The starting design is a 65-residue minibinder against the very short patch repair endonuclease of Cellvibrionales. Its first strand pairs with a strand near the target's C-terminus, while its second helix lies against a target helix and the loop that follows. All structures and binding effects here are predicted by computation, and none was measured in an experiment.

Target sequence: MTDIVDKSTRSQMMSRIRGRDTKIEVRVRKALWHKGFRYRIPSQRNYLGLPGIPDLVFPKHRAVILLNGCFFHGHDCHLFRLPGQNRETWSKKIRDNRERDVRFGRIRRQKGWKTLTIWECALRGKSKLPFDYVIRVTTDWLLLDTMDASIEGAQK

Starting binder sequence: MYTLRLFVKDGVLAFKVTSSKKKDKKVDEVIAWAKKKGMFLKDNNLKVDIADLKKTFKEVEEILK

The predicted pose of the binder on its target:
């Protein structure tokens, strides 16, 4: 019983998070497209042999960009907070997601793909970076040879 | 296996290099290089000017290879 009401609330919260993520994702995509970077947005698993469904794929640069929500991927930042209810269930789900993220990252590297992870905390909220900084780091990274990277929000 | 982690700390654009290995001589070389350049911050955080990002990333990438 403790989670039936929370299940409906969680579904609504997930829907709102999806909506915000879509707006931020569009903003990032438009900025990169404007700067001349061309990407694909896969809709199915295993696109070009890549694990999962990456958010943005740049075949010319052999690069993947992930726009990760800090809660669902367990990012160590102020946006990550386990709920008071069903903490064990959420903890397991987040741990499974983190393990999958590591496994997928290893597979991408083994196949010669580099990955940039842009964390939610870098794009919204009190820790967000200037948007032009995020785009500048991203475009400079795209022009590198092979190194993985991440962009995180401001830290105290 | 190396990752550049970028963030802002105390108003300064900073990065850290992480490795899949527990101890990594190449990461130590990046730290030594950064110290010589005056880029070292606390806790192995390395500062970088936004204008020097590409140059800095290339230097770090060369050290790690």
């Amino acid at each position: 019983m403790t989670d039936i009401v929370d299940k409906s609330t969680r579904s609504q919260m997930m829907s709102r998070i999806r909506g915000r993520d879509t707006k931020i994702e569009v903003r990032v995509r438009k900025a990169l497209w404007h700067k001349g970077f061309r990407y694909r947005i896969p809709s199915q698993r295993n696109y070009l042999g890549l694990p999962g469904i990456p958010d943005l794929v740049f075949p010319k640069h052999r690069a993947v960009i992930l726009l990760n929500g800090c809660f669902f991927h367990g990012h160590d930042c102020h946006l990550f907070r386990l709920p008071g209810q069903n903490r064990e269930t959420w903890s397991k789900k987040i741990r499974d997601n983190r393990e999958r993220d590591v496994r997928f990252g290893r597979i991408r590297r083994q196949k010669g793909w580099k990955t940039l992870t842009i964390w939610e905390c870098a794009l919204r909220g009190k820790s967000k970076l200037p948007f032009d900084y995020v785009i500048r780091v991203t475009t400079d990274w795209l022009l590198l040879d092979t190194m993985d990277a991440s962009i995180e929000g401001a830290q105290k | 296996m190396y990752t550049l982690r970028l963030f802002v700390k105390d108003g300064v654009l900073a990065f850290k290099v992480t490795s899949s290995k527990k101890k990594d001589k190449k990461v130590d070389e990046v730290i030594a290089w950064a110290k010589k350049k005056g880029m070292f911050l606390k806790d192995n955080n390395l500062k970088v000017d936004i204008a020097d990002l590409k140059k800095t990333f290339k230097e770090v990438e060369e050290i790690l290879k």

Binder Leu4, Leu6 and Val8 make backbone hydrogen bonds along target Asp148, Ser150, Glu152 and Gln155, and binder Arg5 forms a salt bridge with Glu152. Alongside, binder Ile50 and the second helix cover the target from Tyr133 to Met147. Every change is made in the binder, and residues numbered above 100 belong to the target. Each step is compared with the reference, the best design so far.

Q: Binder Leu53, in the second helix, rests against target Val137. What follows from changing leucine 53 to glutamate?

A: Predicted affinity falls sharply, and the binder can no longer be placed with confidence. The likely cause is the cost of pushing a charge against a nonpolar surface.

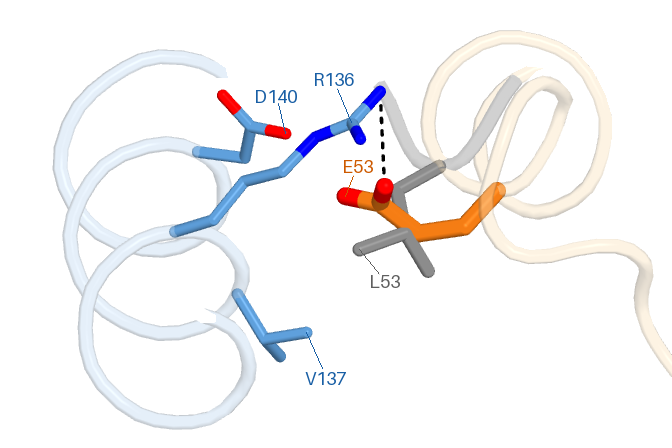
Leucine 53 to glutamate, with the old side chain in gray, the new one in orange, and target Arg136, Val137 and Asp140 in blue. Only one of the repeated predictions is pictured each time, with dashes for its possible hydrogen bonds; the description keeps to bonds found in a majority of the models.

Q: Binder Lys54 lies against target Asp140. What does changing lysine 54 to arginine do?

A: Predicted affinity stays about level, and the reference stands. Arginine adds a salt bridge with Asp140 and reaches Leu143, but an ion pair may earn little where water competes for both charges.

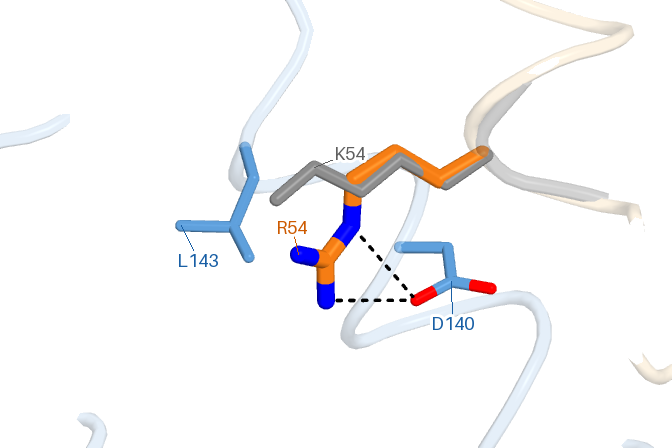
Lysine 54 to arginine, beside target Asp140 and Leu143.

Q: The binder's terminal Lys65 has no steady contact with the target. Does changing lysine 65 to isoleucine matter?

A: The predicted loss is large, and no reliable binding arrangement emerges. The contacts do not explain this result.

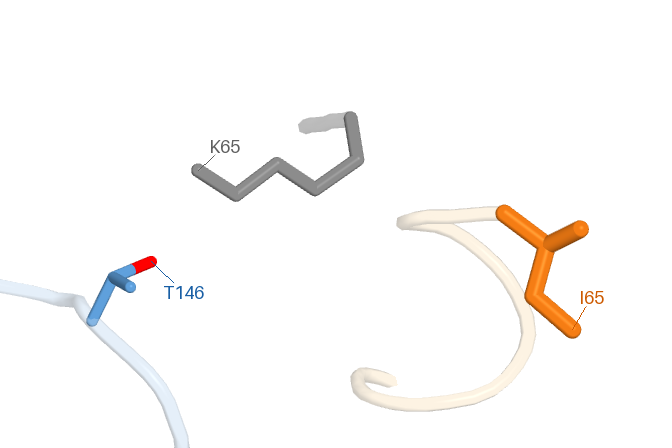
Lysine 65 to isoleucine, overlaid on the reference pose near target Thr146.

Q: Binder Leu6 touches target Val137, while its backbone bonds to Ser150 and Glu152. How does leucine 6 to glutamine fare?

A: The modelled interface deteriorates badly. The backbone bonds survive, but both position 6 and binder Leu53 lose Val137, and binder Phe57 loses Leu144. A polar amide probably disrupts the hydrophobic cluster shared by strand and helix.

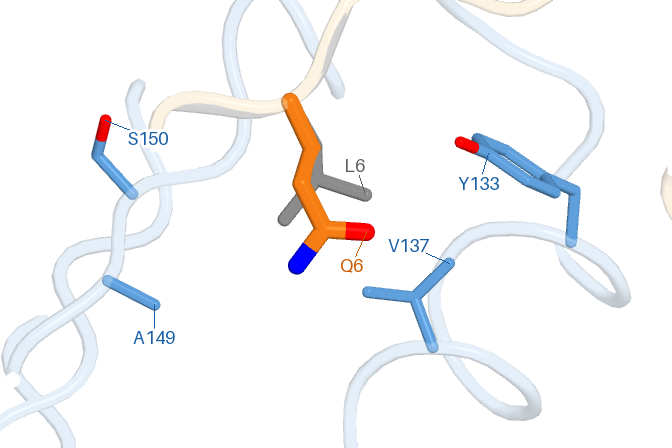
Leucine 6 to glutamine, with target Tyr133, Val137, Ala149 and Ser150.

Q: Binder Val60, in the second helix, only grazes target Met147. What comes of valine 60 to leucine?

A: The change is predicted to be harmless, but is not kept. Leucine is just as marginal a partner for Met147, and new contacts from binder Leu53 to Arg136 and binder Glu61 to Leu144 bring no clear benefit.

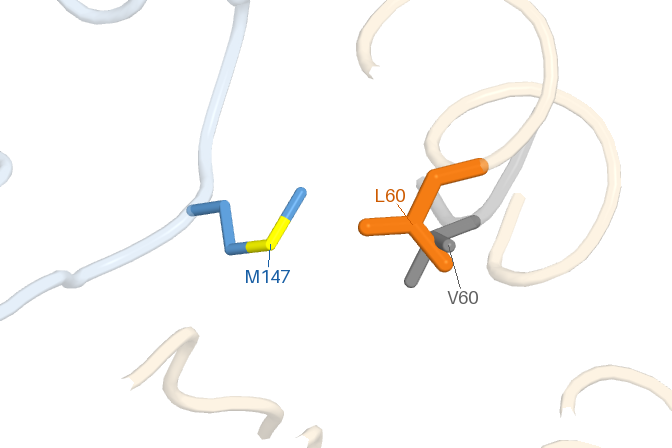
Valine 60 to leucine, near target Met147.

Q: Near the end of that helix, binder Leu64 sits against target Met147. What happens on changing leucine 64 to tryptophan?

A: Predicted affinity falls. Tryptophan keeps no steady hold on the target, perhaps because its broad ring cannot fit where leucine does.

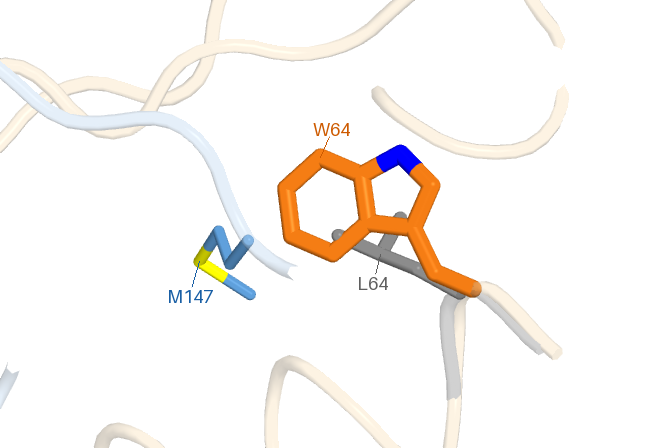
Leucine 64 to tryptophan, with target Met147.

Q: Back at binder Leu53 and its contact with target Val137, what is the effect of leucine 53 to aspartate?

A: The predicted effect is strongly negative, leaving the binder's placement uncertain. Both acidic replacements fare alike, which suggests that this site needs a nonpolar side chain. Aspartate is also a poor helix former.

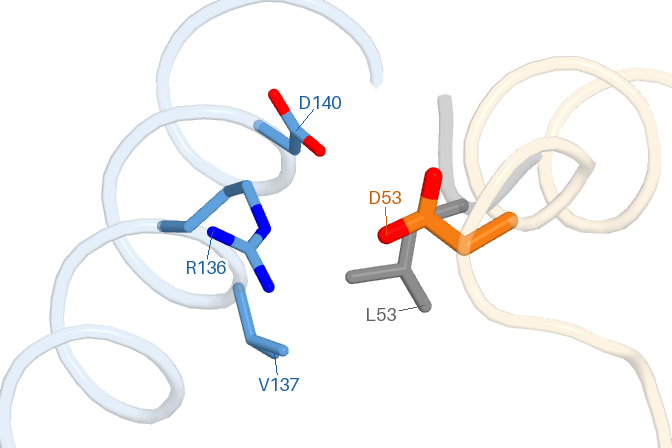
Leucine 53 to aspartate, with target Arg136, Val137 and Asp140.

Q: Given how lightly binder Val60 brushes target Met147, what does valine 60 to lysine do?

A: It brings a large predicted loss, with no dependable model of the complex. Since leucine is tolerated, this position may support the binder's own hydrophobic core, where a charge would be costly.

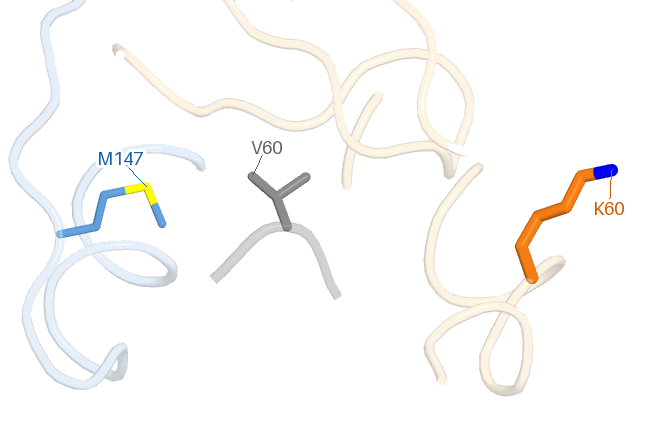
Valine 60 to lysine, overlaid on the reference pose near target Met147.

Q: Binder Ile50, in the loop before the second helix, leans on target Tyr133 and Arg136. What about isoleucine 50 to leucine?

A: Predicted affinity hardly moves, so isoleucine stays. Leucine keeps both contacts, as seems reasonable for a side chain of the same size. Elsewhere, binder Met1 loses Arg109 and binder Thr3 loses Asp148, at no evident cost.

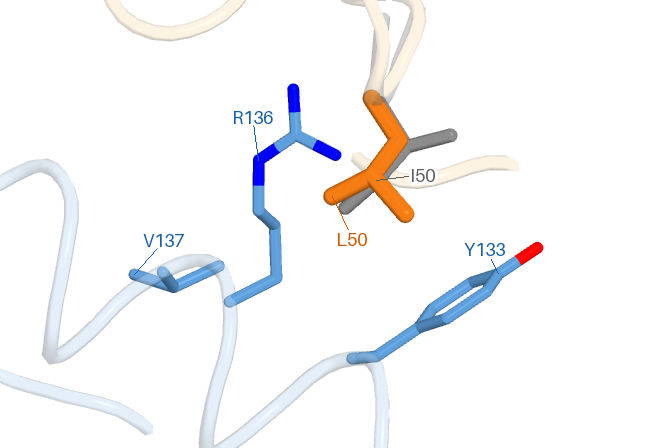
Isoleucine 50 to leucine, with target Tyr133, Arg136 and Val137.

Q: Binder Leu6 meets target Val137 from within the paired strand. How does the design respond to leucine 6 to isoleucine?

A: Predicted affinity rises greatly, and this design becomes the reference. Ile6 keeps the Val137 contact and the backbone bonds to Ser150 and Glu152, so its contacts alone do not explain the gain. Isoleucine branches close to the backbone and favors strands, so it may steady the pairing while retaining the nonpolar character that glutamine lacks.

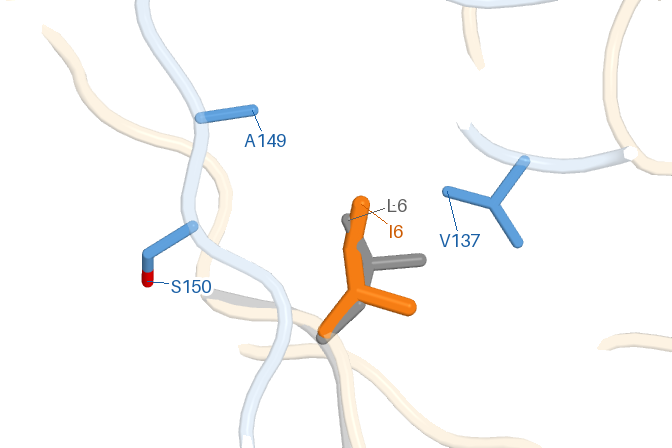
Leucine 6 to isoleucine, with target Val137, Ala149 and Ser150.

Q: Binder Val12, in the second strand, makes no lasting target contact. What results from valine 12 to proline?

A: The predicted effect is neutral, and the change is set aside. Proline also stays clear of the target. It often disturbs strands, but this spot apparently accommodates it.

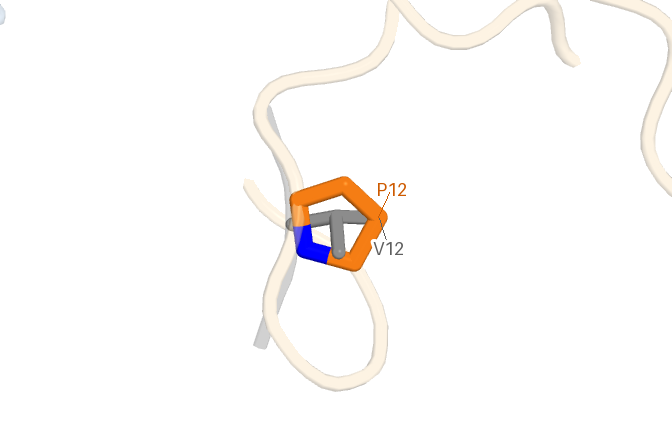
Valine 12 to proline, with no target residue close enough to be drawn.

Q: In the current reference, binder Glu61 touches target Met147 and hydrogen bonds to the backbone of Asp145 and Thr146, close to the like charge of Asp145. What does glutamate 61 to leucine do?

A: There is no clear predicted gain or loss, and glutamate stays. Leucine keeps only the Met147 contact, so relief from charge repulsion may offset the lost hydrogen bonds.

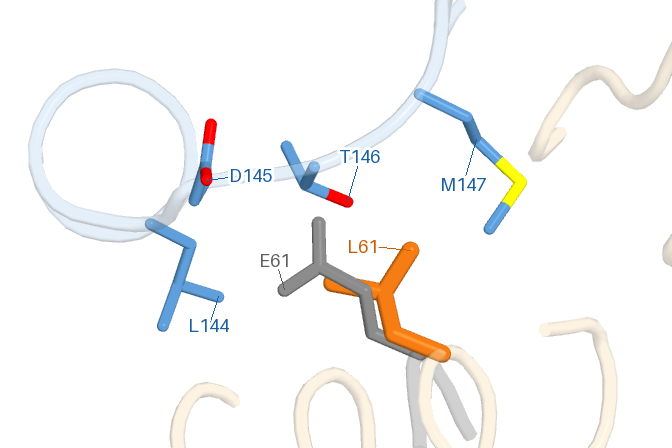
Glutamate 61 to leucine, with target Leu144, Asp145, Thr146 and Met147.

Q: Binder Ile50 still rests on target Tyr133 and Arg136. How does isoleucine 50 to tryptophan fare?

A: The change is predicted to be harmful. Tryptophan keeps both partners, reaches Val137 and makes a hydrogen bond from its backbone to Arg136, so the contacts offer no obvious reason. Its bulk may strain the surrounding fit.

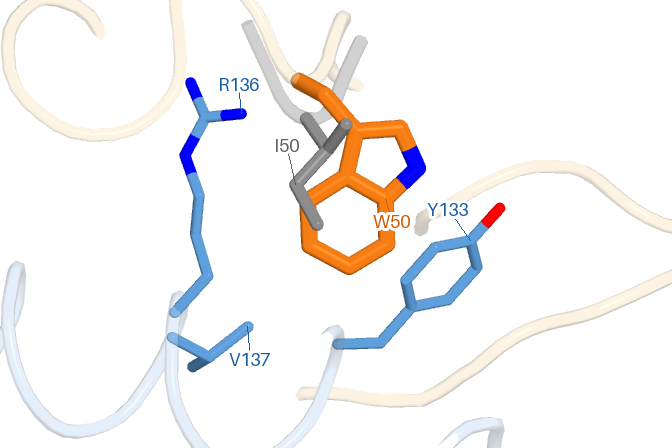
Isoleucine 50 to tryptophan, with target Tyr133, Arg136 and Val137.

Q: Binder Glu61 bonds to the target loop and touches Met147, with negatively charged Asp145 nearby. What follows from reversing its charge, glutamate 61 to arginine?

A: Predicted affinity is essentially unchanged, and the reference holds. Arginine forms a salt bridge with Asp145, bonds to its backbone and touches Thr146 and Met147, but gives up the Thr146 backbone bond. With acidic, nonpolar and basic residues faring alike, charge here seems to matter little.

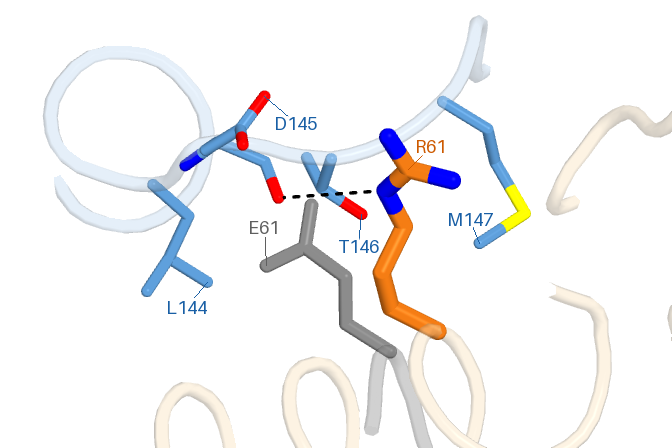
Glutamate 61 to arginine, with target Leu144, Asp145, Thr146 and Met147.

Q: Binder Val8 contacts target Leu129 and Ala154 and pairs its backbone with Gln155. What comes of valine 8 to tryptophan?

A: The modelled interface is about as good as before, and valine is retained. Tryptophan preserves those interactions and adds Pro130 and Tyr133. There appears to be room for a large ring, but little reward for it.

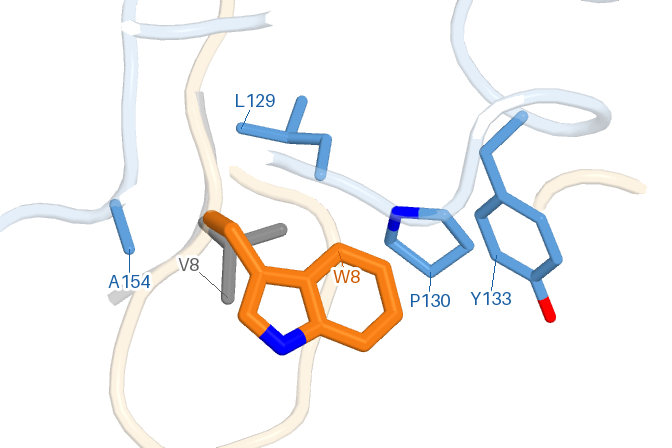
Valine 8 to tryptophan, with target Leu129, Pro130, Tyr133 and Ala154.

Q: Where binder Ile50 meets target Tyr133 and Arg136, what is the effect of isoleucine 50 to valine?

A: It is predicted to be harmless and is not carried forward. Valine holds both contacts, and its backbone bonds to Arg136. The site seems to accept modest aliphatic side chains more readily than tryptophan.

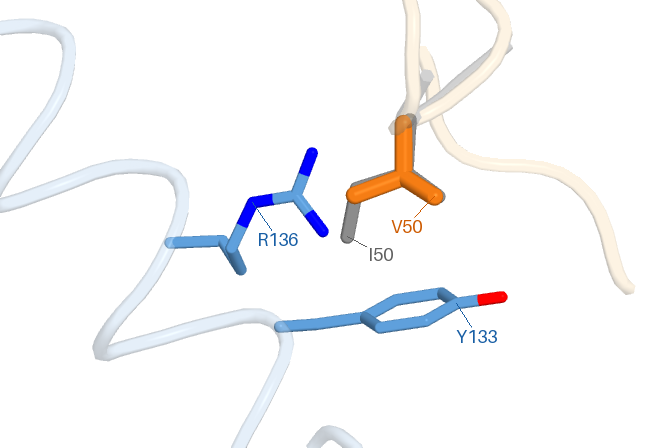
Isoleucine 50 to valine, with target Tyr133 and Arg136.

Q: Binder Tyr2, in the first strand, only skims target Met147 and Asp148. Does tyrosine 2 to phenylalanine make a difference?

A: Predicted affinity holds steady, and tyrosine remains. Phenylalanine makes glancing contact with the same residues and Arg109, suggesting that the hydroxyl contributes little.

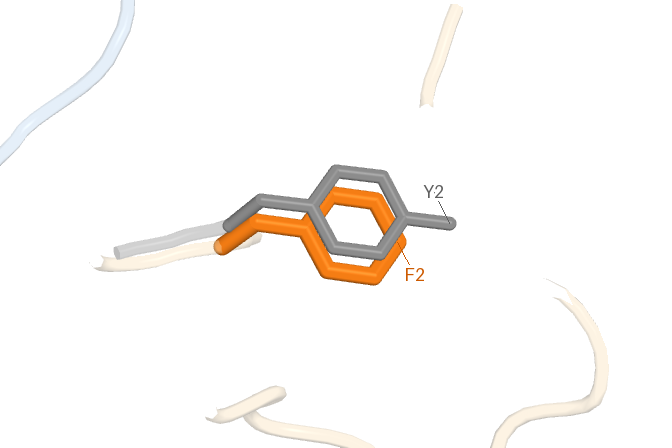
Tyrosine 2 to phenylalanine, with no target residue near enough to be drawn.

Q: In the reference, binder Lys54 lies against target Asp140 and Leu143. What happens on changing lysine 54 to leucine?

A: The modelled interface improves, and the change is kept. Leucine retains both contacts, and its backbone hydrogen bonds to Asp140. Binder Ile50 gains a backbone bond to Arg136, while binder Glu61 reaches Leu144 and no longer sits close to the charge of Asp145. Since arginine's salt bridge made no clear difference earlier, a compact nonpolar fit beside Leu143 may count for more than pairing charges.

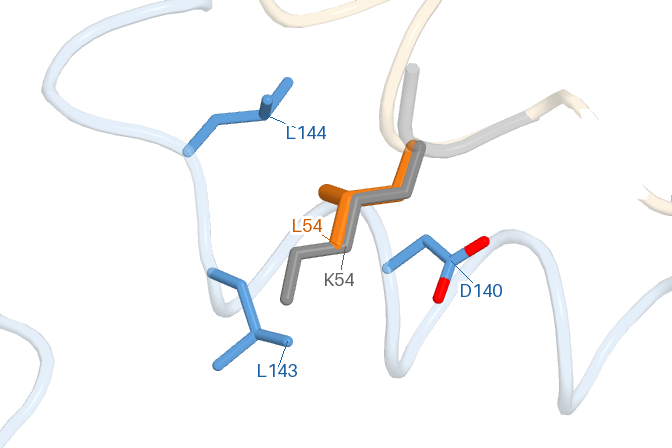
Lysine 54 to leucine, with target Asp140, Leu143 and Leu144.

The best design overall combines leucine 6 to isoleucine with lysine 54 to leucine. It shows a large predicted gain over the start, and its interface is modelled with confidence.

Final binder sequence: MYTLRIFVKDGVLAFKVTSSKKKDKKVDEVIAWAKKKGMFLKDNNLKVDIADLLKTFKEVEEILK

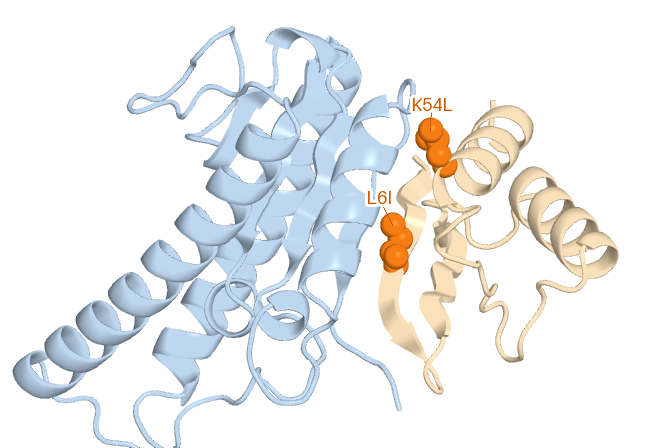
The whole final complex, with the target in pale blue, the binder in pale orange, and the changed binder side chains Ile6 and Leu54 as orange spheres.

For this target, the predictions favor a binder that pairs its backbone at positions 4, 6 and 8 with the stretch from Asp148 to Gln155, and covers the neighboring helix and loop with nonpolar side chains. Target Val137 appears central, served best among the residues tried by isoleucine at binder position 6 and leucine at 53. Binder Leu54 against Asp140 and Leu143, Phe57 against Leu144 and Leu64 against Met147 extend that surface, and a modest aliphatic residue at 50 suits Tyr133 and Arg136. Position 8 accepts a small or large nonpolar group, and 61 tolerates either charge or none.

The predictions argue against glutamine at 6, acids at 53, and tryptophan at 50 or 64. They also favor keeping position 60 nonpolar and retaining Lys65, which forms a salt bridge with target Asp145 in the final model, even though neither position has much contact with the target at the start.